# Nanobody variants against a BMC domain-containing protein

The target, a BMC domain-containing protein from Eubacteriales: MGKIGNAIGVLEISYYSNTVVVVDRALKAADVDIVSFHKKLGGKLCHAVLAGGTSAVEAAIEAAVQAAETVGSDAIKVAAVINAPHPEIMKLLNMIE

The starting nanobody: QLQLVESGGGLVQPGGSLRLSCEASGFTFKDLLIGWYRQAPGKQRELVAFIIGSSFTGRADSVKGRFTISRDNAKNTVYLQMNSLRPEDTAIYYCAAYPLYSSDGAIYWGKGTPVTVSS

Predicted starting complex, target first:
């Protein structure tokens, strides 16, 4: 898993089908990359980590939030932007499983 | 003020189990990334496991298959279930929290709960 020194976006979204829609919209909204993706609980929860410049990650997360309204307003459980992540936070993200 | 209180440490024989608890207060619990760290005498503090949200988790390789992190939002508490304990797991275990939406980037530490694994 690569590390980006500018910004990361953290998403936890209910159901894989919702996640596909939400993440597709986020990727189309800004120049960000997926640096981590995991399905949990048989696809009932999904995690994605996006990376890019601060403005790009902010735009991608905003697009994800807006897209979640079309699949269910409570579909997103976590949507956070972490600018210039602390080195300990970057270590945690390398351990996602 | 964000405060973290660990509990559940103690003395246990090799192969035994303990469940550590970390109760968080003074912040919106669901907005915290919470991790467990440990520090053995003379060693650097190391990350053991973390949780974001309900299932966004990770663990150090040294504890895979033996430790499980979980959370109970009703109690504002994160747990570390430690099974198949070994003498090398002996350490002071610290709860740490990172507020996801804070701009200051600070990590907040609990006081620690000691765990001793000895025959």
């Amino acid at each position: 898993m690569g590390k980006i020194g500018n910004a990361i976006g953290v998403l936890e979204i209910s159901y894989y089908s919702n996640t596909v829609v939400v993440v597709d919209r986020a990727l189309k909204a800004a120049d960000v990359d997926i640096v981590s993706f995991h399905k949990k609980l048989g696809g009932k929860l999904c995690h994605a980590v996006l990376a890019g410049g601060t403005s790009a990650v902010e735009a991608a997360i905003e697009a994800a939030v807006q897209a979640a309204e079309t699949v269910g307003s409570d579909a997103i459980k976590v949507a956070a932007v972490i600018n210039a992540p602390h080195p300990e936070i970057m270590k945690l993200l390398n351990m996602i499983e | 003020q964000l405060q973290l209180v660990e509990s559940g440490g103690g003395l246990v024989q090799p192969g035994g189990s303990l469940r550590l608890s970390c109760e968080a207060s003074g912040f919106t619990f669901k907005d915290l990334l919470i991790g467990w760290y440990r520090q053995a005498p003379g060693k650097q503090r190391e990350l053991v496991a973390f949780i974001i949200g309900s299932s966004f988790t990770g663990r150090a390789d040294s504890v895979k298959g033996r430790f499980t992190i979980s959370r109970d939002n009703a109690k504002n508490t994160v747990y570390l279930q430690m099974n198949s304990l070994r003498p090398e797991d002996t350490a002071i275990y610290y709860c740490a929290a990172y507020p996801l939406y804070s701009s200051d980037g600070a990590i907040y530490w609990g006081k620690g709960t000691p765990v001793t694994v000895s025959s």

The site spans target strands bearing Val10, Glu12, His47, Val78 and Ile82, a helix bearing Glu88, Ile89, Leu92 and Met95, and nearby loops.

Every structure and effect on binding here is computed, not measured. Each variant mutates the template, meaning the best nanobody so far. Numbering is sequential along each chain and follows no antibody scheme.

## Leucine 33 to lysine and glycine 105 to proline

Problem: The starting template has no reliable pose, so its contacts are unknown. Does mutating Leu33 in CDR1 to lysine and Gly105 in CDR3 to proline sacrifice binding strength?

Solution: Yes, predicted strength falls. The pose remains uncertain, and neither mutation can be blamed alone.

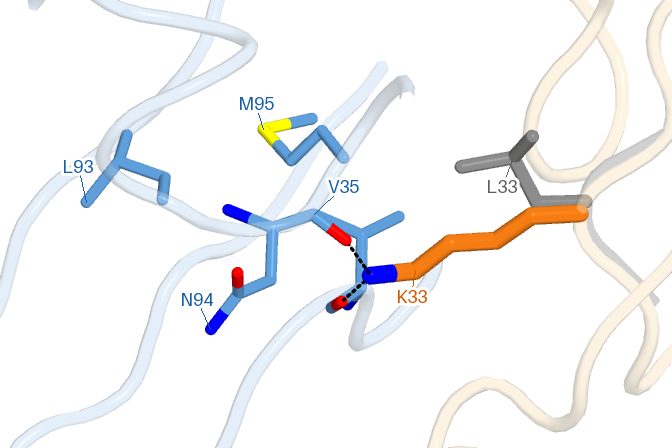
Leucine 33 to lysine, with the template overlaid on the new pose, shows the old side chain in gray, the new in orange, and target Val35, Leu93 and Met95 in blue. Here and below, any dashes link polar atoms that lie close in one sampled model; a bond that most other predictions lack is treated as absent in the text.

## Phenylalanine 50 to asparagine

Problem: How would replacing Phe50 in CDR2 with small, polar asparagine change the interaction?

Solution: It would weaken it, the model predicts. Lost hydrophobic surface may matter, though no dependable pose supports this.

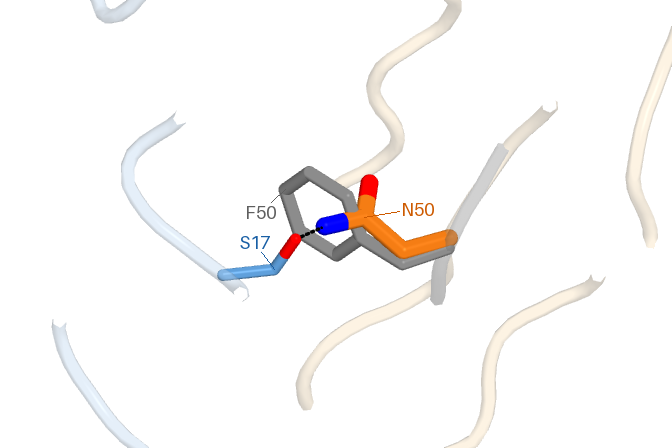
Phenylalanine 50 to asparagine appears with target Ser17, the template overlaid on the new pose.

## Threonine 57 to proline and arginine 59 to tyrosine

Problem: Do proline for Thr57 and tyrosine for Arg59, both in CDR2, reduce the binder's hold?

Solution: Yes, the modelled hold is reduced. Proline restricts the backbone and tyrosine removes a charge, but the unsettled pose leaves the cause open.

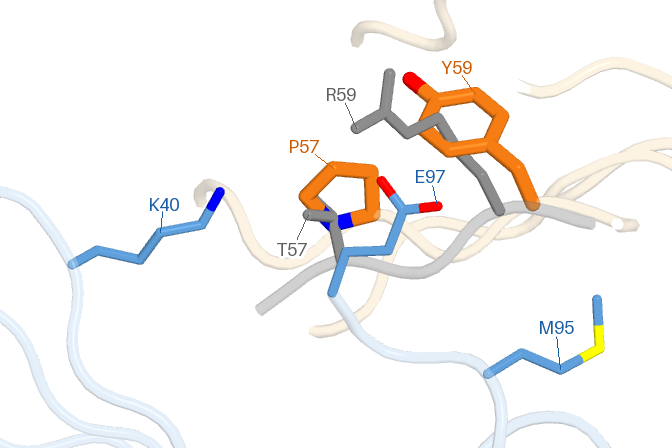
Threonine 57 to proline and arginine 59 to tyrosine appear with target Lys40, Met95 and Glu97.

## Tyrosine 98 to methionine

Problem: Does exchanging Tyr98 in CDR3 for flexible methionine strengthen, weaken or preserve binding?

Solution: It roughly preserves it, by this prediction. No trustworthy contacts explain the tolerance, and the template keeps tyrosine.

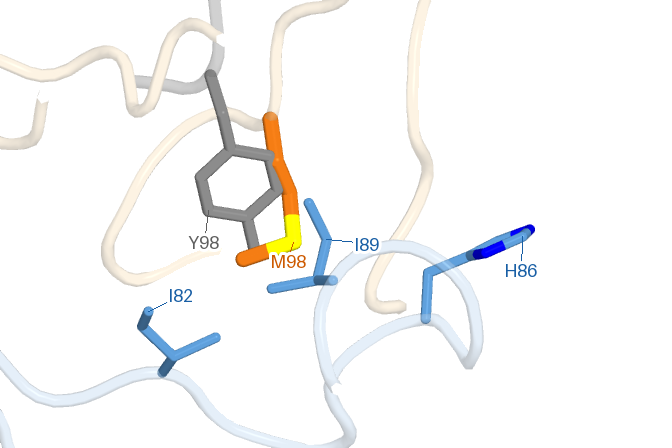
Tyrosine 98 to methionine appears with target Ile82, His86 and Ile89.

## Phenylalanine 50 to methionine

Problem: Does methionine in place of the binder's Phe50 sacrifice binding strength?

Solution: Yes, computed strength drops. Contacts remain uncertain, but methionine is also nonpolar, so hydrophobicity alone seems insufficient.

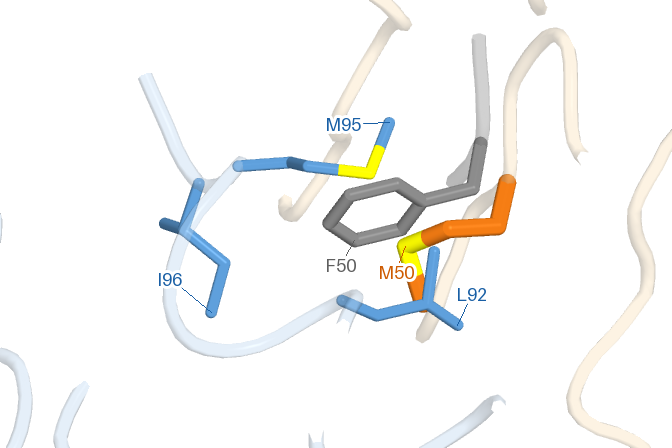
Phenylalanine 50 to methionine appears with target Leu92, Met95 and Ile96.

## Leucine 100 to tyrosine

Problem: How would mutating Leu100 in CDR3 to tyrosine change the interaction?

Solution: It is expected to weaken it. The hydroxyl may be costly to bury, which is only a guess without a reliable pose.

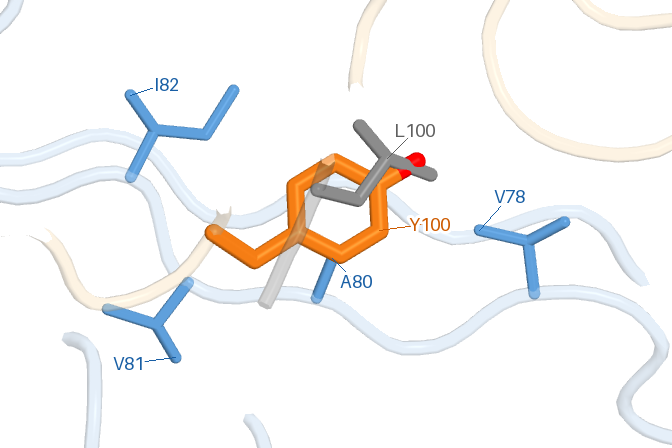
Leucine 100 to tyrosine appears with target Val78, Ala80 and Ile82.

## Leucine 100 to valine

Problem: Does shortening the binder's Leu100 to valine loosen its hold?

Solution: Yes, the predicted hold loosens. Valine may lack reach, although the model cannot place this variant firmly.

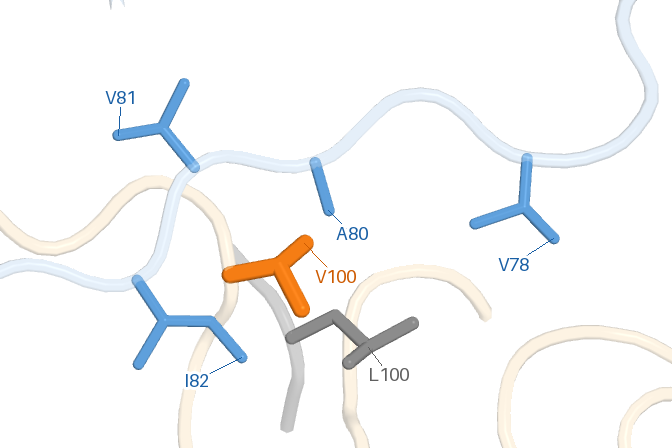
Leucine 100 to valine appears with target Val78, Ala80 and Ile82.

## Isoleucine 52 to alanine

Problem: Is trimming Ile52 in CDR2 to alanine likely to strengthen, weaken or preserve binding?

Solution: It weakens it, by the computed estimate. With the pose unresolved, lost nonpolar bulk is a tentative explanation.

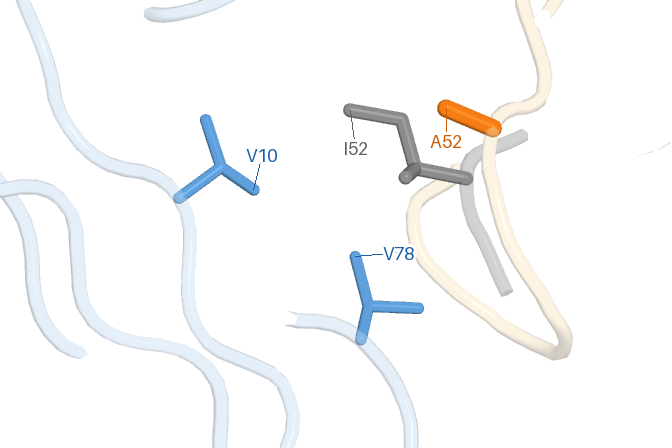
Isoleucine 52 to alanine appears with target Val10 and Val78.

## Leucine 33 to phenylalanine

Problem: Does enlarging the binder's Leu33 to phenylalanine cost binding strength?

Solution: Yes, modelled strength declines. A rigid ring may fit less well, but there are no dependable contacts to check.

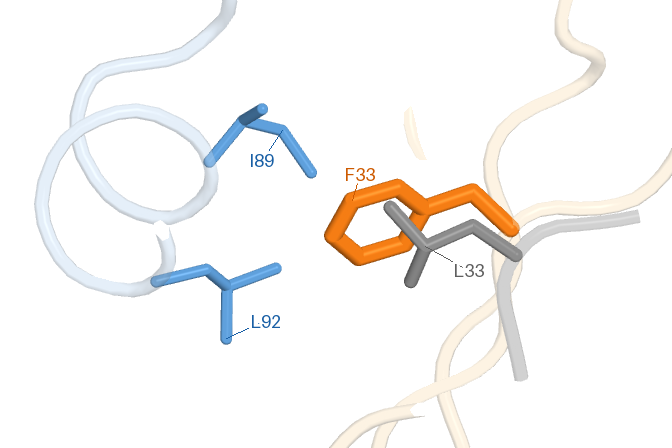
Leucine 33 to phenylalanine appears with target Ile89 and Leu92.

## Phenylalanine 50 to arginine

Problem: How would positively charged arginine in place of the binder's Phe50 change the interaction?

Solution: It would weaken the predicted interaction. The pose is again doubtful, though the position may prefer a nonpolar ring.

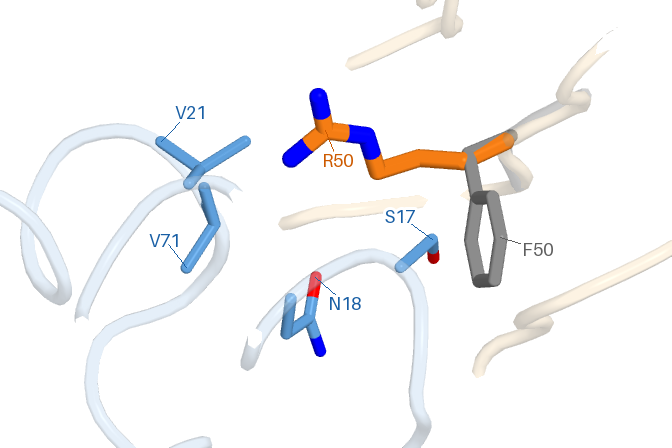
Phenylalanine 50 to arginine appears with target Ser17, Asn18, Val21 and Val71, the template overlaid on the new pose.

## Phenylalanine 50 to histidine

Problem: Does swapping the binder's Phe50 for histidine, a smaller and more polar ring, reduce the hold?

Solution: Yes, the computed hold is reduced, still without a settled pose. All four replacements trail phenylalanine, suggesting that both its shape and its hydrophobicity matter. The starting design remains the template.

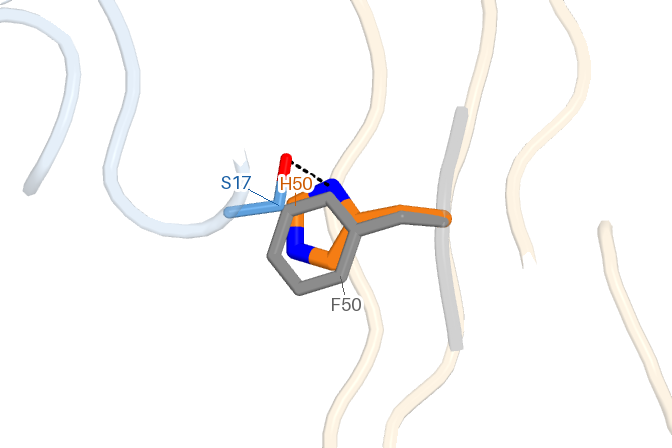
Phenylalanine 50 to histidine appears with target Ser17, the template overlaid on the new pose.

## Phenylalanine 56 to leucine

Problem: The partners of Phe56 in CDR2 are likewise unknown. Does leucine there strengthen, weaken or preserve binding?

Solution: It strengthens it, by this prediction, and the variant becomes the template. The nanobody now takes a well-defined pose, with Leu56 against the target's His47 and Ile96. Leucine may fit a space that the ring could not.

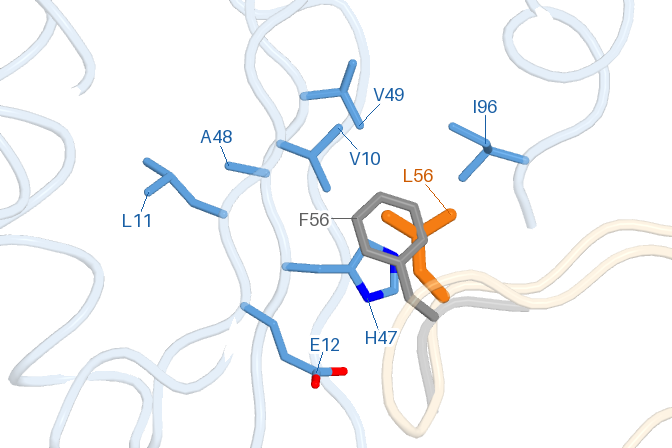
Phenylalanine 56 to leucine appears with target Val10, Glu12, His47 and Ile96.

## Glycine 53 to leucine

Problem: Gly53 in CDR2 only grazes the target's Glu12 and Val78. Does mutating it to leucine sacrifice binding strength?

Solution: No, predicted strength improves, and the mutation is kept. Leu53 rests on the target's Val10 and Val78. Covering these nonpolar strand residues apparently outweighs two losses: the backbone hydrogen bond from binder Ser54 to target Glu12, and the packing of binder Tyr98 against target Ile82.

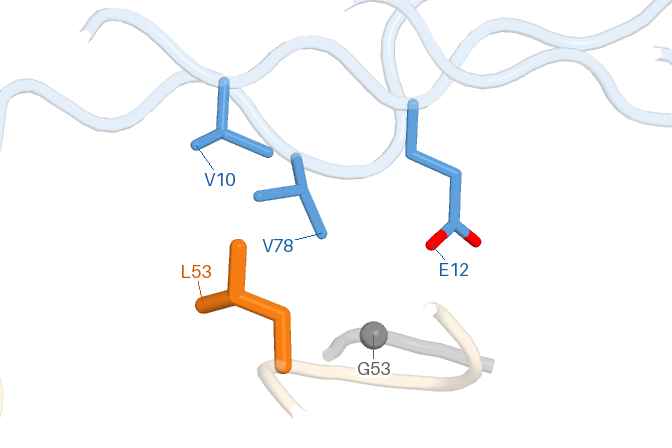
Glycine 53 to leucine appears with target Val10, Glu12 and Val78.

## Aspartate 31 to asparagine and leucine 100 to phenylalanine

Problem: Asp31 in CDR1 makes no lasting target contact, while Leu100 leans on the target's Ile82. How would asparagine at 31 and phenylalanine at 100 change the interaction?

Solution: They would strengthen it in the model, and both enter the template. Asn31 brushes the target's Val78, and Phe100 spreads across its Val10, Ala80 and Ile82. Binder Leu53 and Leu56 gain contacts with target His47 and His38, respectively. Binder Ser54 regains its backbone bond to target Glu12, while binder Ser55 loses a hydrogen bond to target His47.

Phenylalanine plausibly suits this hydrophobic patch because it reaches farther than valine and lacks tyrosine's hydroxyl. However, no variant separates its effect from that of Asn31.

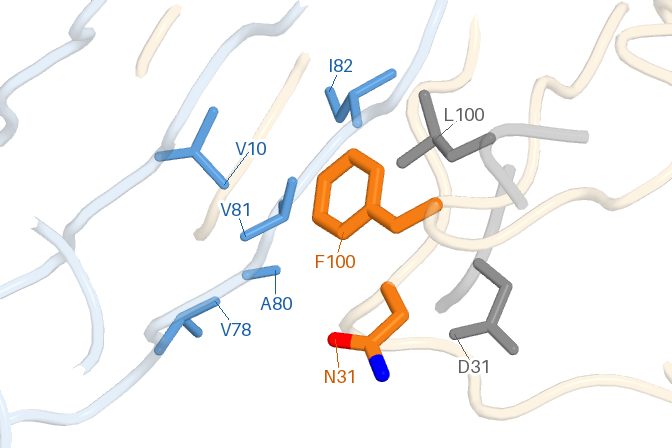
Leucine 100 to phenylalanine and aspartate 31 to asparagine appear with target Val10, Val78, Ala80 and Ile82.

## Isoleucine 52 to asparagine

Problem: The binder's Ile52 makes only faint contact with the target's Val10 and Leu93. Does asparagine there reduce the hold?

Solution: Yes, the predicted hold is reduced, so isoleucine stays. Asn52 hydrogen-bonds to target Glu12, and binder Leu56 and Phe100 gain contacts. However, binder Leu33 leaves target Ile89, and binder Leu53 leaves target Val10 and Glu12. As alanine also fares worse, isoleucine's bulk may support the neighboring side chains.

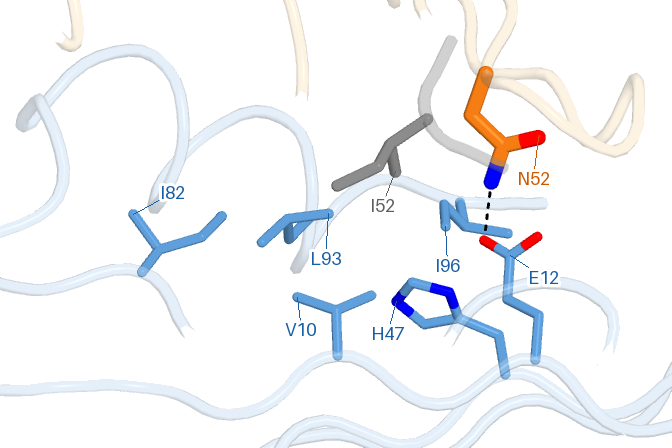
Isoleucine 52 to asparagine appears with target Val10, Glu12 and Leu93.

## Serine 55 to histidine

Problem: Ser55 in CDR2 just reaches the target's Lys40, Leu45 and His47. Would histidine strengthen, weaken or preserve binding?

Solution: It strengthens it, by the model's estimate, and is carried forward. His55 lies against the target's Lys40, Leu41 and His47, while binder Phe100 picks up target Val78. The ring probably fills space that serine leaves empty.

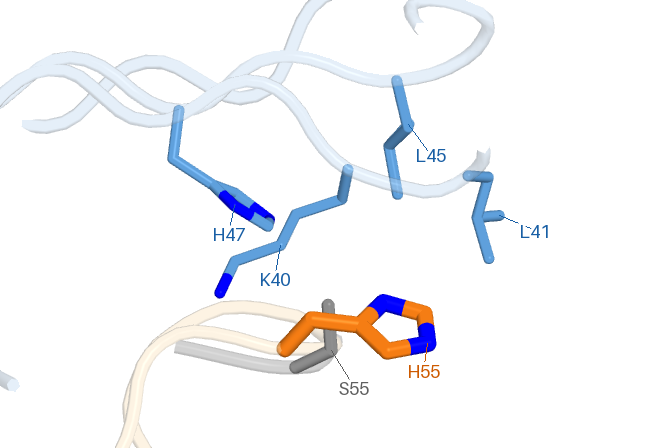
Serine 55 to histidine appears with target Lys40, Leu41, Leu45 and His47.

## Lysine 30 to tyrosine

Problem: Lys30 in CDR1 hydrogen-bonds to the target's Lys77 backbone and rests on its Val78. Does tyrosine there sacrifice binding strength?

Solution: Yes, predicted strength falls sharply, and lysine stays. Tyr30 still meets target Val78 but bonds to target Glu12 instead. Binder Phe100 loses target Val78, while binder His55 gains target Leu45. Lysine's backbone bond may be an anchor that the new bond cannot replace.

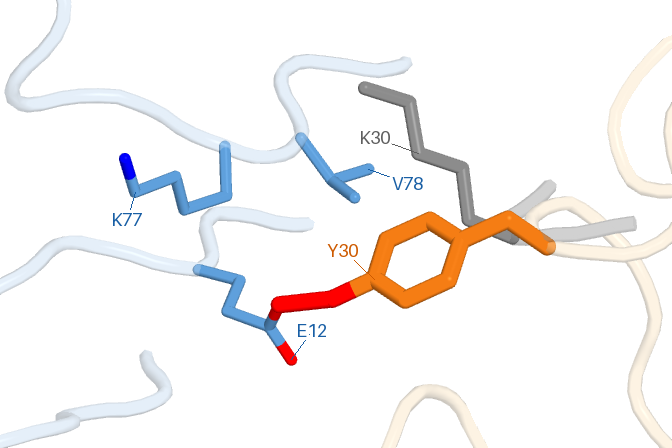
Lysine 30 to tyrosine appears with target Glu12, Lys77 and Val78.

## Isoleucine 107 to asparagine

Problem: Ile107 in CDR3 sits against the target's His86 and Glu88. How would asparagine change the interaction?

Solution: It would greatly weaken the modelled interaction, so the template stands. Asn107 only skims target His86. Binder Tyr98 loses its hydrogen bond to that residue's backbone, and binder Phe100 loses target Val78 and Ala80. New contacts at binder Ile52 and His55 do not compensate, suggesting that isoleucine helps seat the whole CDR3 loop.

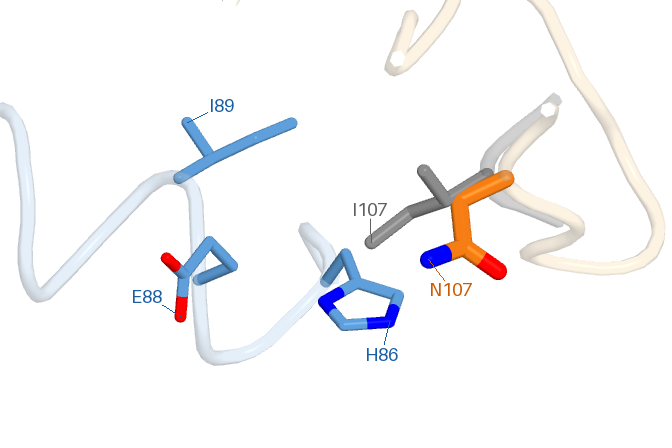
Isoleucine 107 to asparagine appears with target His86, Glu88 and Ile89.

## What this target wants from a binder

The best design combines aspartate 31 to asparagine, glycine 53 to leucine, serine 55 to histidine, phenylalanine 56 to leucine and leucine 100 to phenylalanine. Its predicted binding is far better than the starting nanobody's, and its interface is modelled with confidence.

Its sequence: QLQLVESGGGLVQPGGSLRLSCEASGFTFKNLLIGWYRQAPGKQRELVAFIILSHLTGRADSVKGRFTISRDNAKNTVYLQMNSLRPEDTAIYYCAAYPFYSSDGAIYWGKGTPVTVSS

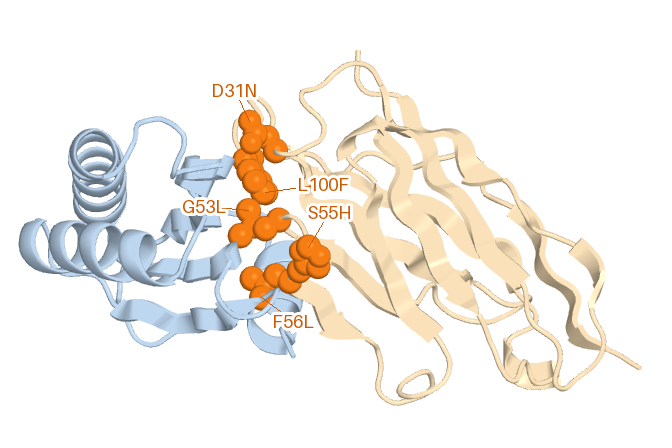
The whole complex shows the target in pale blue, the binder in pale orange, and side chains that differ from the start as orange spheres.

The predictions favor nonpolar cover for two target surfaces. On the strands, binder Leu53 and Phe100 share the target's Val10 and Val78. Along the helix, binder Leu33 and Tyr98 meet target Ile89, while binder Leu47 and Phe50 cover target Leu92 and Met95. Around target His47, the favored binder residues are leucine over phenylalanine at 56 and histidine over serine at 55.

Polar links complete the modelled interface. Binder Lys30, Tyr98 and Tyr101 bond to the target's backbone, although methionine is tolerated at 98 in the starting design. Binder Ser54 and Tyr37 bond to target Glu12 and Glu88, respectively. Target Glu97 pairs its backbone with binder Thr57 and forms a salt bridge with binder Arg59.

Above all, the predictions favor keeping the binder's Lys30 and Ile107. They also argue against replacing its Phe50, shrinking its Ile52 or making it polar, placing phenylalanine at 33, and using tyrosine or valine at 100. A new hydrogen bond to target Glu12 is not expected to help when it costs established packing.